The starting design was an 80-residue helical minibinder that lay against its target, a phage-related protein, mainly through its second helix.

Target sequence: MAQTRQILEANDNVTDTLREAMSHVPPHLAAGVAQKFTALFEMYEEGHDWKVPAQCNVEGDLEARRKFYALKVKQVRCYGWYYRGNFVISHYIYKKQQKLSKADTRAVQENYRAWLQTIGEENE

Starting binder sequence: MRRRRRRRRSRRRRRRRRRSTIRAILAVYAYSDMIREALRSGDPEEARRIFRVLLRAISKNPSQRAELLELMEEILERAR

The predicted pose of the binder on its target:
């Protein structure tokens, strides 16, 4: 079993998007939401897969043949994609609407393309 | 991610400047209920004790601790 599962950030802005998303969580729920995300990351790093669809779900397509996913805790979504056994976080949102918007999908795709450039993997 | 070309030679500085991790931010939120409750009970010494424990547990970097302190203050201000 590989023991190199990590939670990675696609860019320097992920932490800002987390703070923005959490700012919309009702104060009495914020600690619980944070604890659940921490637990999700710890379980993944320990080699356990997230439960589909309750904890994680396929949300759409990246511009390649690859999928992107959302980790879900209350109305907070953590979007990202898998890469060599790691989960790479694109950004967080607070979901005010039930449906994923086209703007949200485009944001993930833009973050994915920018991230590919940072790791030296281009469309090939 | 902005200014990627210039930042290749300053990647080390970029990492230091952006020192809060998602784990540290989540930890601040996770402890915020305990700190808020201690403040509501009129026990500022308990609130300070919890706060010191939190800061030591989530960061050994002084600039990161300052950033996380600002976040804690924002959380408490919103919850007032």
């Amino acid at each position: 079993m590989a023991q190199t599962r990590q939670i990675l950030e696609a860019n320097d802005n992920v932490t800002d998007t987390l703070r923005e998303a959490m700012s919309h969580v009702p104060p009495h729920l914020a600690a619980g939401v944070a604890q659940k995300f921490t637990a999700l990351f710890e379980m993944y790093e320990e080699g356990h897969d997230w439960k589909v669809p309750a904890q994680c779900n396929v949300e759409g397509d990246l511009e390649a043949r690859r999928k992107f996913y959302a980790l879900k805790v209350k109305q907070v979504r953590c979007y990202g994609w898998y890469y060599r056994g790691n989960f790479v976080i694109s950004h967080y949102i607070y979901k005010k609407q039930q449906k994923l918007s086209k703007a949200d999908t485009r944001a993930v795709q833009e973050n994915y393309r920018a991230w590919l450039q940072t790791i030296g993997e281009e469309n090939e | 991610m902005r200014r990627r070309r210039r930042r290749r030679r300053s990647r080390r500085r970029r990492r230091r400047r952006r020192r809060s991790t998602i784990r540290a931010i989540l930890a601040v939120y996770a402890y915020s209920d305990m700190i808020r409750e201690a403040l509501r009970s009129g026990d500022p010494e308990e609130a300070r004790r919890i706060f010191r424990v939190l800061l030591r547990a989530i960061s050994k970097n002084p600039s990161q601790r300052a950033e996380l302190l600002e976040l804690m203050e924002e959380i408490l201000e919103r919850a007032r």

Along that helix, the binder's Ile22, Ile25, Leu26 and Tyr29 covered a largely hydrophobic target surface that included Leu18, Met22, Ala34, Phe37 and Phe41. The binder's Arg23 formed a salt bridge with target Glu45, and its Asp33 rested on target Ala31. From the fourth helix, Leu71 and Glu74 met target Arg19, while Arg78 reached target Ser23.

All structures and shifts in binding described here were computed, not measured. Each mutant was built on the best design so far, called the template, and compared with it.

Predicted affinity after p.Glu73Ala stood above that of the starting design. Neither side chain made steady contact with the target from this fourth-helix position, although the pose shifted. Alanine favors helices and may have steadied this one, but the contacts offered no direct explanation. This mutant became the template.

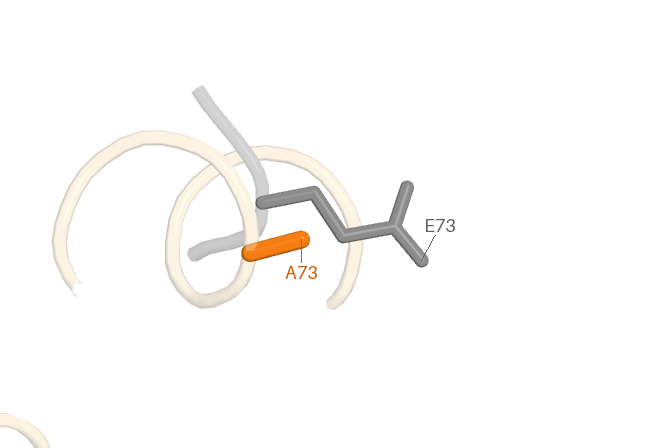
The p.Glu73Ala change, with the old side chain gray and the new one orange; target residues, blue in the close-ups, are too distant to appear here. Each close-up shows one of several predicted models, with close polar atoms joined by dashes; a bond that most other predictions lack is treated as absent in the text.

Modelled affinity for the target after p.Leu68Ala/p.Ala79Leu was greatly reduced. Binder position 68 had no steady target contact, and position 79 only grazed target Pro27 before and after. Yet the binder moved, and its second helix lost packing against target Arg19, Ala30 and Gln35. Shrinking Leu68 may have loosened the binder's own fold, though this mutant could not separate the two changes.

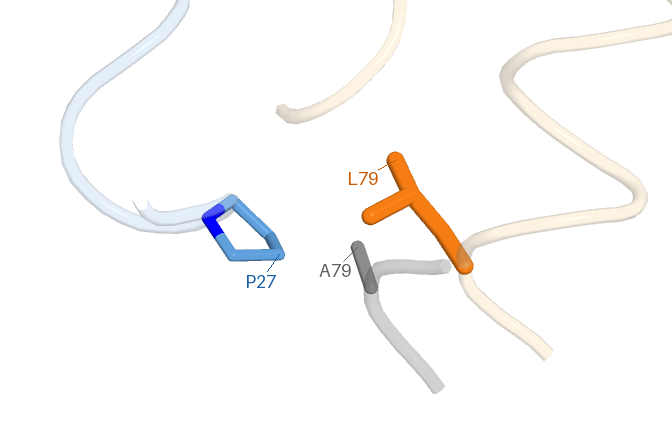
The p.Ala79Leu change beside target Pro27.

Carrying p.Ile22Leu/p.Ile25Leu, the design was predicted to bind far more weakly than the template. Binder residue 22 lost its packing against target Glu9 and Ile89, along with its backbone hydrogen bond to Glu9. Residue 25 kept its neighbors, but the pose shifted. Leucine matches isoleucine in size while branching one carbon farther out, so shape was the likely issue.

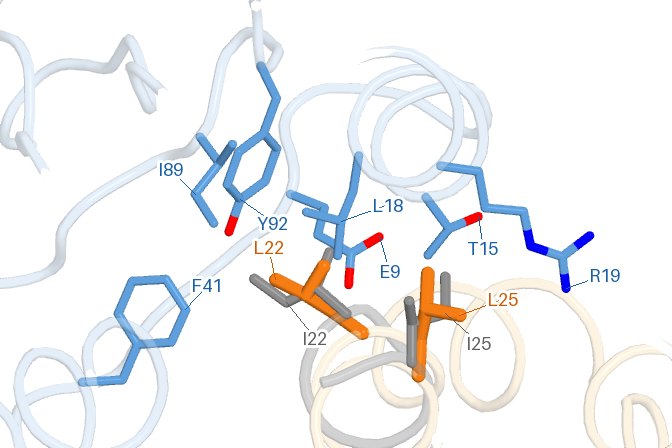
The p.Ile22Leu/p.Ile25Leu changes among target Glu9, Thr15, Leu18, Arg19, Phe41, Ile89 and Tyr92.

With p.Ile25Leu alone, computed affinity fell below the template's. Leucine still lay against target Thr15, Leu18 and Arg19, but the binder settled differently. Its Thr21 gained a hydrogen bond to target Glu9, while its Tyr29, Ala30 and Arg78 lost contacts with target Ala30, Gln35 and Ser23, respectively. Isoleucine's shape apparently helped seat the rest of the interface.

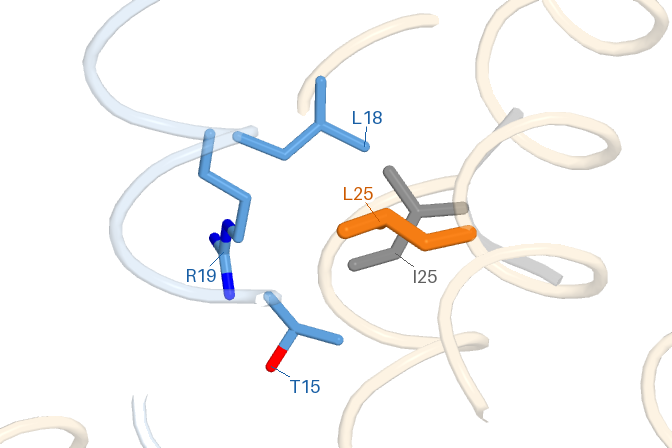
The p.Ile25Leu change against target Thr15, Leu18 and Arg19.

After p.Leu54Ile/p.Arg80Ile, predicted affinity dropped sharply. Neither position, one in the third helix and one at the chain's end, touched the target steadily in either form. The pose shifted and the binder's Arg78 lost its hydrogen bond to the backbone of target Ser23, which seemed too little to explain so large a fall.

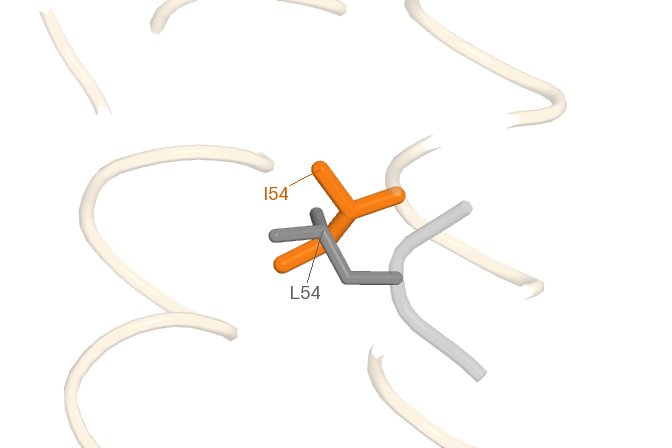
The p.Leu54Ile change, with no target residue near enough to draw.

The p.Ile22Leu mutant was expected to be a weaker binder than the template. Leucine retained packing on target Glu9, Thr15, Leu18 and Tyr92, but lost Phe41, Ile89 and the backbone hydrogen bond. In the shifted pose, the binder's Arg23 also parted from target Glu42. Each isoleucine-to-leucine change had now proved costly alone, and the pair more so.

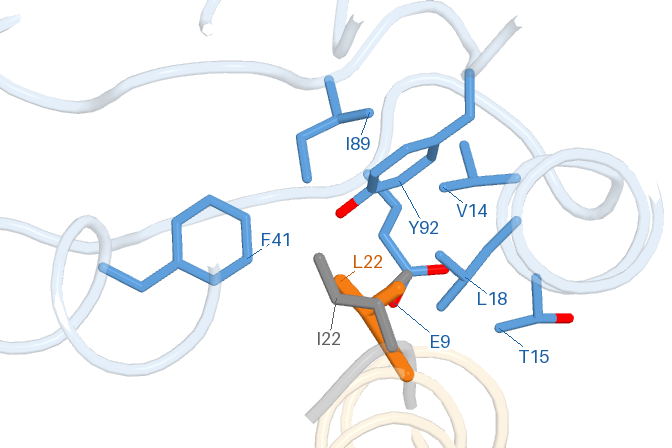
The p.Ile22Leu change amid target Glu9, Val14, Thr15, Leu18, Phe41, Ile89 and Tyr92.

Affinity after p.Pro44Phe was computed to lie below the template's. This third-helix position made no steady target contact with either residue, so the interface gave no explanation. Proline often suits the start of a helix, and replacing it may have affected the binder's fold.

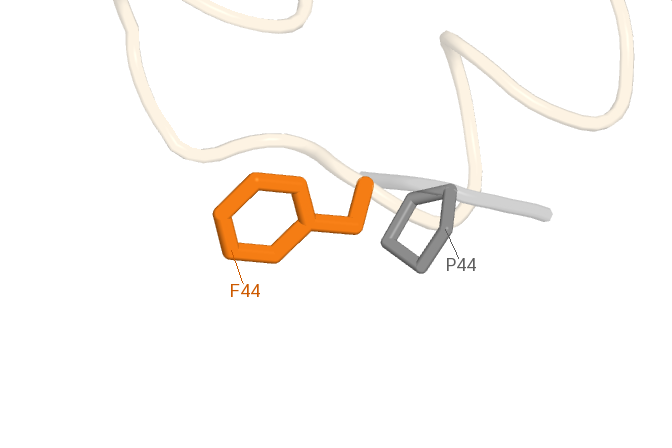
The p.Pro44Phe change, with no target residue close by.

Predicted affinity following p.Ile25Leu/p.Leu71Ser was much reduced. Leu25 again kept its local partners while contacts with target Ala30 and Ser23 disappeared. At binder position 71, packing against target Arg19 gave way to a hydrogen bond. Since p.Ile25Leu alone had cost less, serine probably added to the loss: an exposed hydrogen bond may be poor compensation for covering arginine's nonpolar stem.

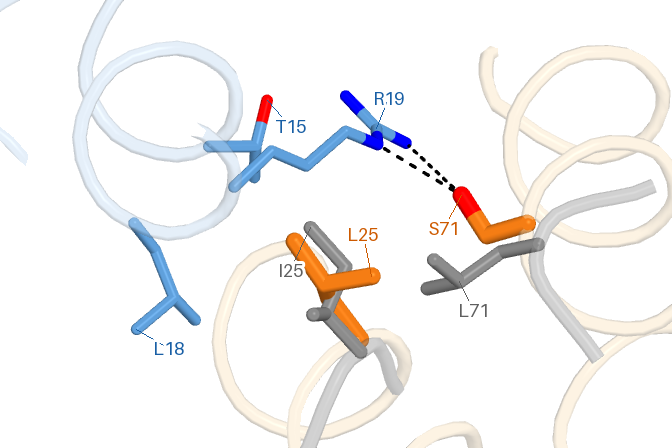
The p.Ile25Leu/p.Leu71Ser changes near target Thr15, Leu18 and Arg19.

Carrying p.Leu71Tyr, the design was modelled as a far weaker binder than the template. Tyrosine packed on target Arg19 just as leucine had, so the contacts did not account for the result. Taken with the serine mutant, it suggested that this position suited a medium-sized aliphatic side chain.

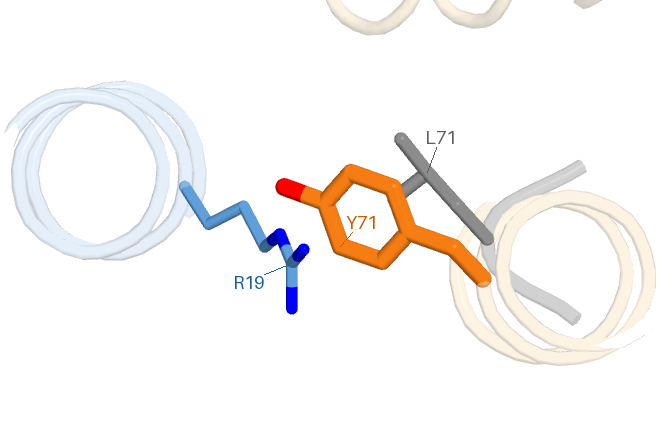
The p.Leu71Tyr change next to target Arg19.

Computed affinity after p.Thr21Ile stood far below that of the template. In the loop before the binder's second helix, threonine had only brushed target Glu9 and Thr15. Isoleucine packed on Thr15, but the pose moved and the binder's Ile22 lost its backbone hydrogen bond to Glu9. Threonine's hydroxyl can cap the start of a helix, a possible role that isoleucine could not fill.

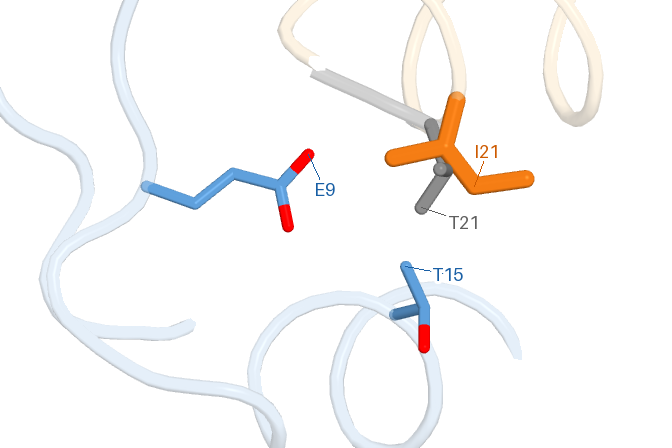
The p.Thr21Ile change near target Glu9 and Thr15.

With p.Arg7Phe/p.Glu67Phe, modelled affinity was reduced. Binder position 7 had no steady target contact either way. Glu67 had formed a salt bridge with target Arg19, whereas phenylalanine only packed against it, and the binder's Ile25 lost touch with that arginine as the pose shifted. The lost charge pairing was a plausible cause, though neither change was tested alone.

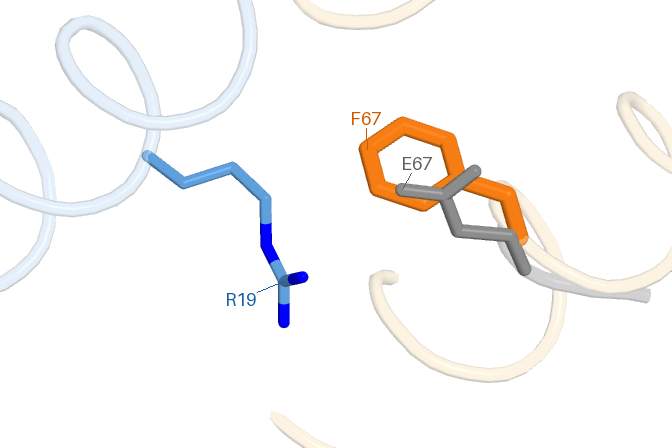
The p.Glu67Phe change beside target Arg19.

The p.Tyr29Trp mutant was predicted to bind much more weakly than the template. Tyrosine had lain on target Met22, Ala30 and Ala34. Tryptophan kept the first two but exchanged Ala34 for Ser23, whose backbone lost its hydrogen bond from the binder's Arg78. The larger ring probably could not fit without displacing the binder.

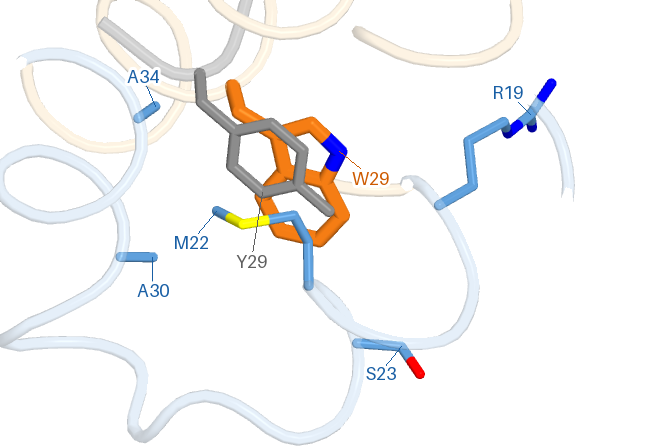
The p.Tyr29Trp change among target Arg19, Met22, Ser23, Ala30 and Ala34.

Predicted affinity after p.Arg11Leu/p.Ala30Ile rose above the template's. Binder position 11, in the first helix, made no steady target contact before or after. At binder position 30, alanine had reached only target Gln35, while isoleucine also packed on Ala34. Extending the hydrophobic face was the likeliest explanation, but a contribution from Leu11 could not be excluded. Both changes joined Ala73 in the new template.

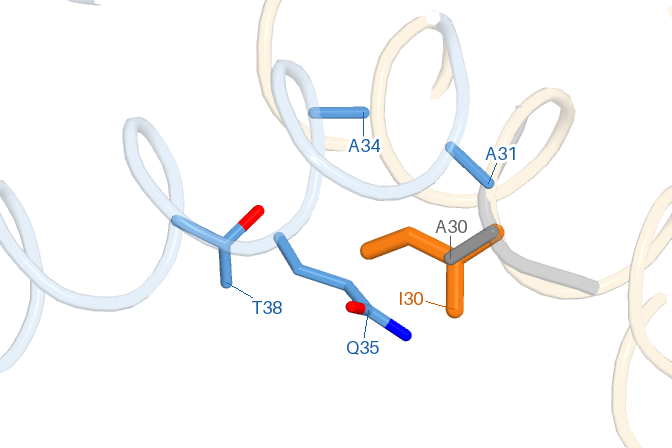
The p.Ala30Ile change facing target Ala31, Ala34, Gln35 and Thr38.

Computed affinity after p.Ala79Leu was essentially unchanged, and the template was kept. Alanine had scarcely reached target Pro27, whereas leucine packed on both Pro27 and His28. Extra contact at this edge evidently added little. The result also pointed to p.Leu68Ala as the costly member of the earlier pair, although the template had since changed.

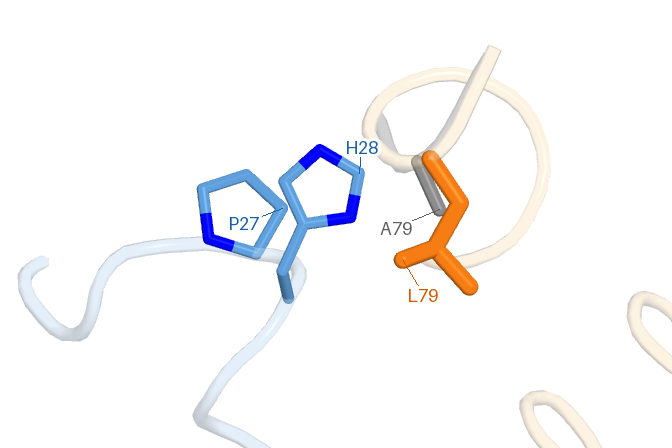
The p.Ala79Leu change against target Pro27 and His28.

Carrying p.Ala66Pro, the design was expected to bind more weakly than the template. Position 66 itself had no steady target contact, but the binder's Leu71 and Glu74, farther along the same helix, both lost hold of target Arg19. Proline lacks the backbone amide hydrogen that a helix needs, and probably distorted this one.

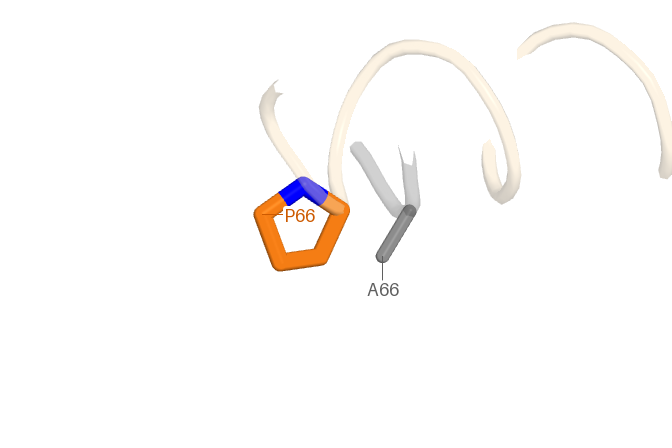
The p.Ala66Pro change, with no target residue within drawing range.

Modelled affinity after p.Asp33Thr lay far below the template's. Both residues packed on target Ala31 from the binder's second helix, leaving the drop unexplained by contacts. Loss of the negative charge, or threonine's branching close to the backbone, might have mattered.

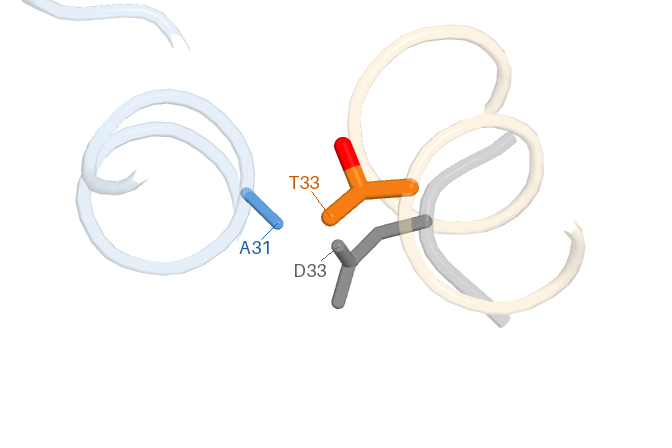
The p.Asp33Thr change beside target Ala31.

After p.Ile22Asn, predicted affinity was reduced. Asparagine kept the backbone hydrogen bond to target Glu9 and added one to Tyr92, but gave up packing on Thr15, Leu18 and Phe41. The salt bridge from binder Arg23 to target Glu42 also went. As with leucine, the result suggested that this pocket needed isoleucine's particular hydrophobic shape.

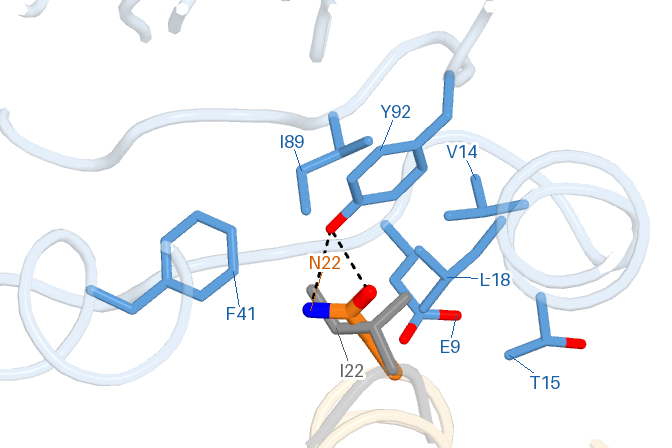
The p.Ile22Asn change surrounded by target Glu9, Val14, Thr15, Leu18, Phe41, Ile89 and Tyr92.

With p.Arg19Leu, the design was predicted to bind about as well as the template, which was retained. The binder's own Arg19, in a loop, had packed on target Asp12 and formed a salt bridge with Asp16; leucine made no steady contact. Binder Thr21 gained packing on target Thr15, while the Ile22 hydrogen bond and Glu74 salt bridge were lost. These polar links therefore seemed dispensable here, perhaps because water competes for exposed polar groups.

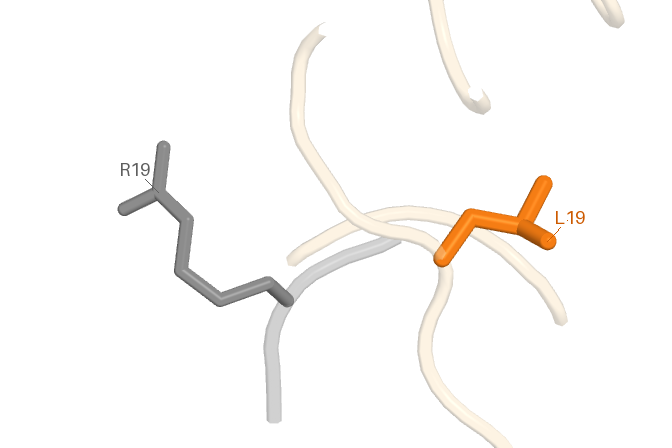
The p.Arg19Leu change, with the old binder laid onto the new pose and no target residue close enough to draw.

The best design overall carried p.Arg11Leu/p.Ala30Ile/p.Glu73Ala. It had a confidently modelled interface and was predicted to bind far better than the start.

Final binder sequence: MRRRRRRRRSLRRRRRRRRSTIRAILAVYIYSDMIREALRSGDPEEARRIFRVLLRAISKNPSQRAELLELMAEILERAR

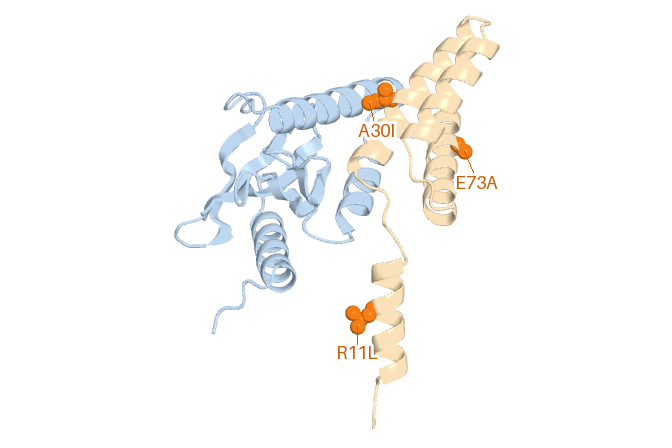
The final complex, with the target pale blue, the binder pale orange and side chains differing from the start as orange spheres.

For this target, the predictions favored a closely fitted hydrophobic helix face. They preferred isoleucine at binder positions 22 and 25, over target Thr15 and Leu18, and tyrosine rather than tryptophan at 29, over target Met22. Binder Leu26 covered target Phe37 and Phe41 but was never varied. Isoleucine at 30, reaching target Ala34, was favored in combination with Leu11. Around this face, the models preferred Thr21 and Asp33 on the binder, with Leu71 against target Arg19 and possibly an acidic residue at 67. Away from the target, they favored alanine at 73.

The predictions argued against swapping the central isoleucines for leucine, enlarging side chains at 29 or 71, trading packing for hydrogen bonds, and putting proline in the fourth helix. Added contact at binder position 79 brought no predicted gain, while several changes with no target contact brought losses, suggesting that the fold supporting the interface mattered too.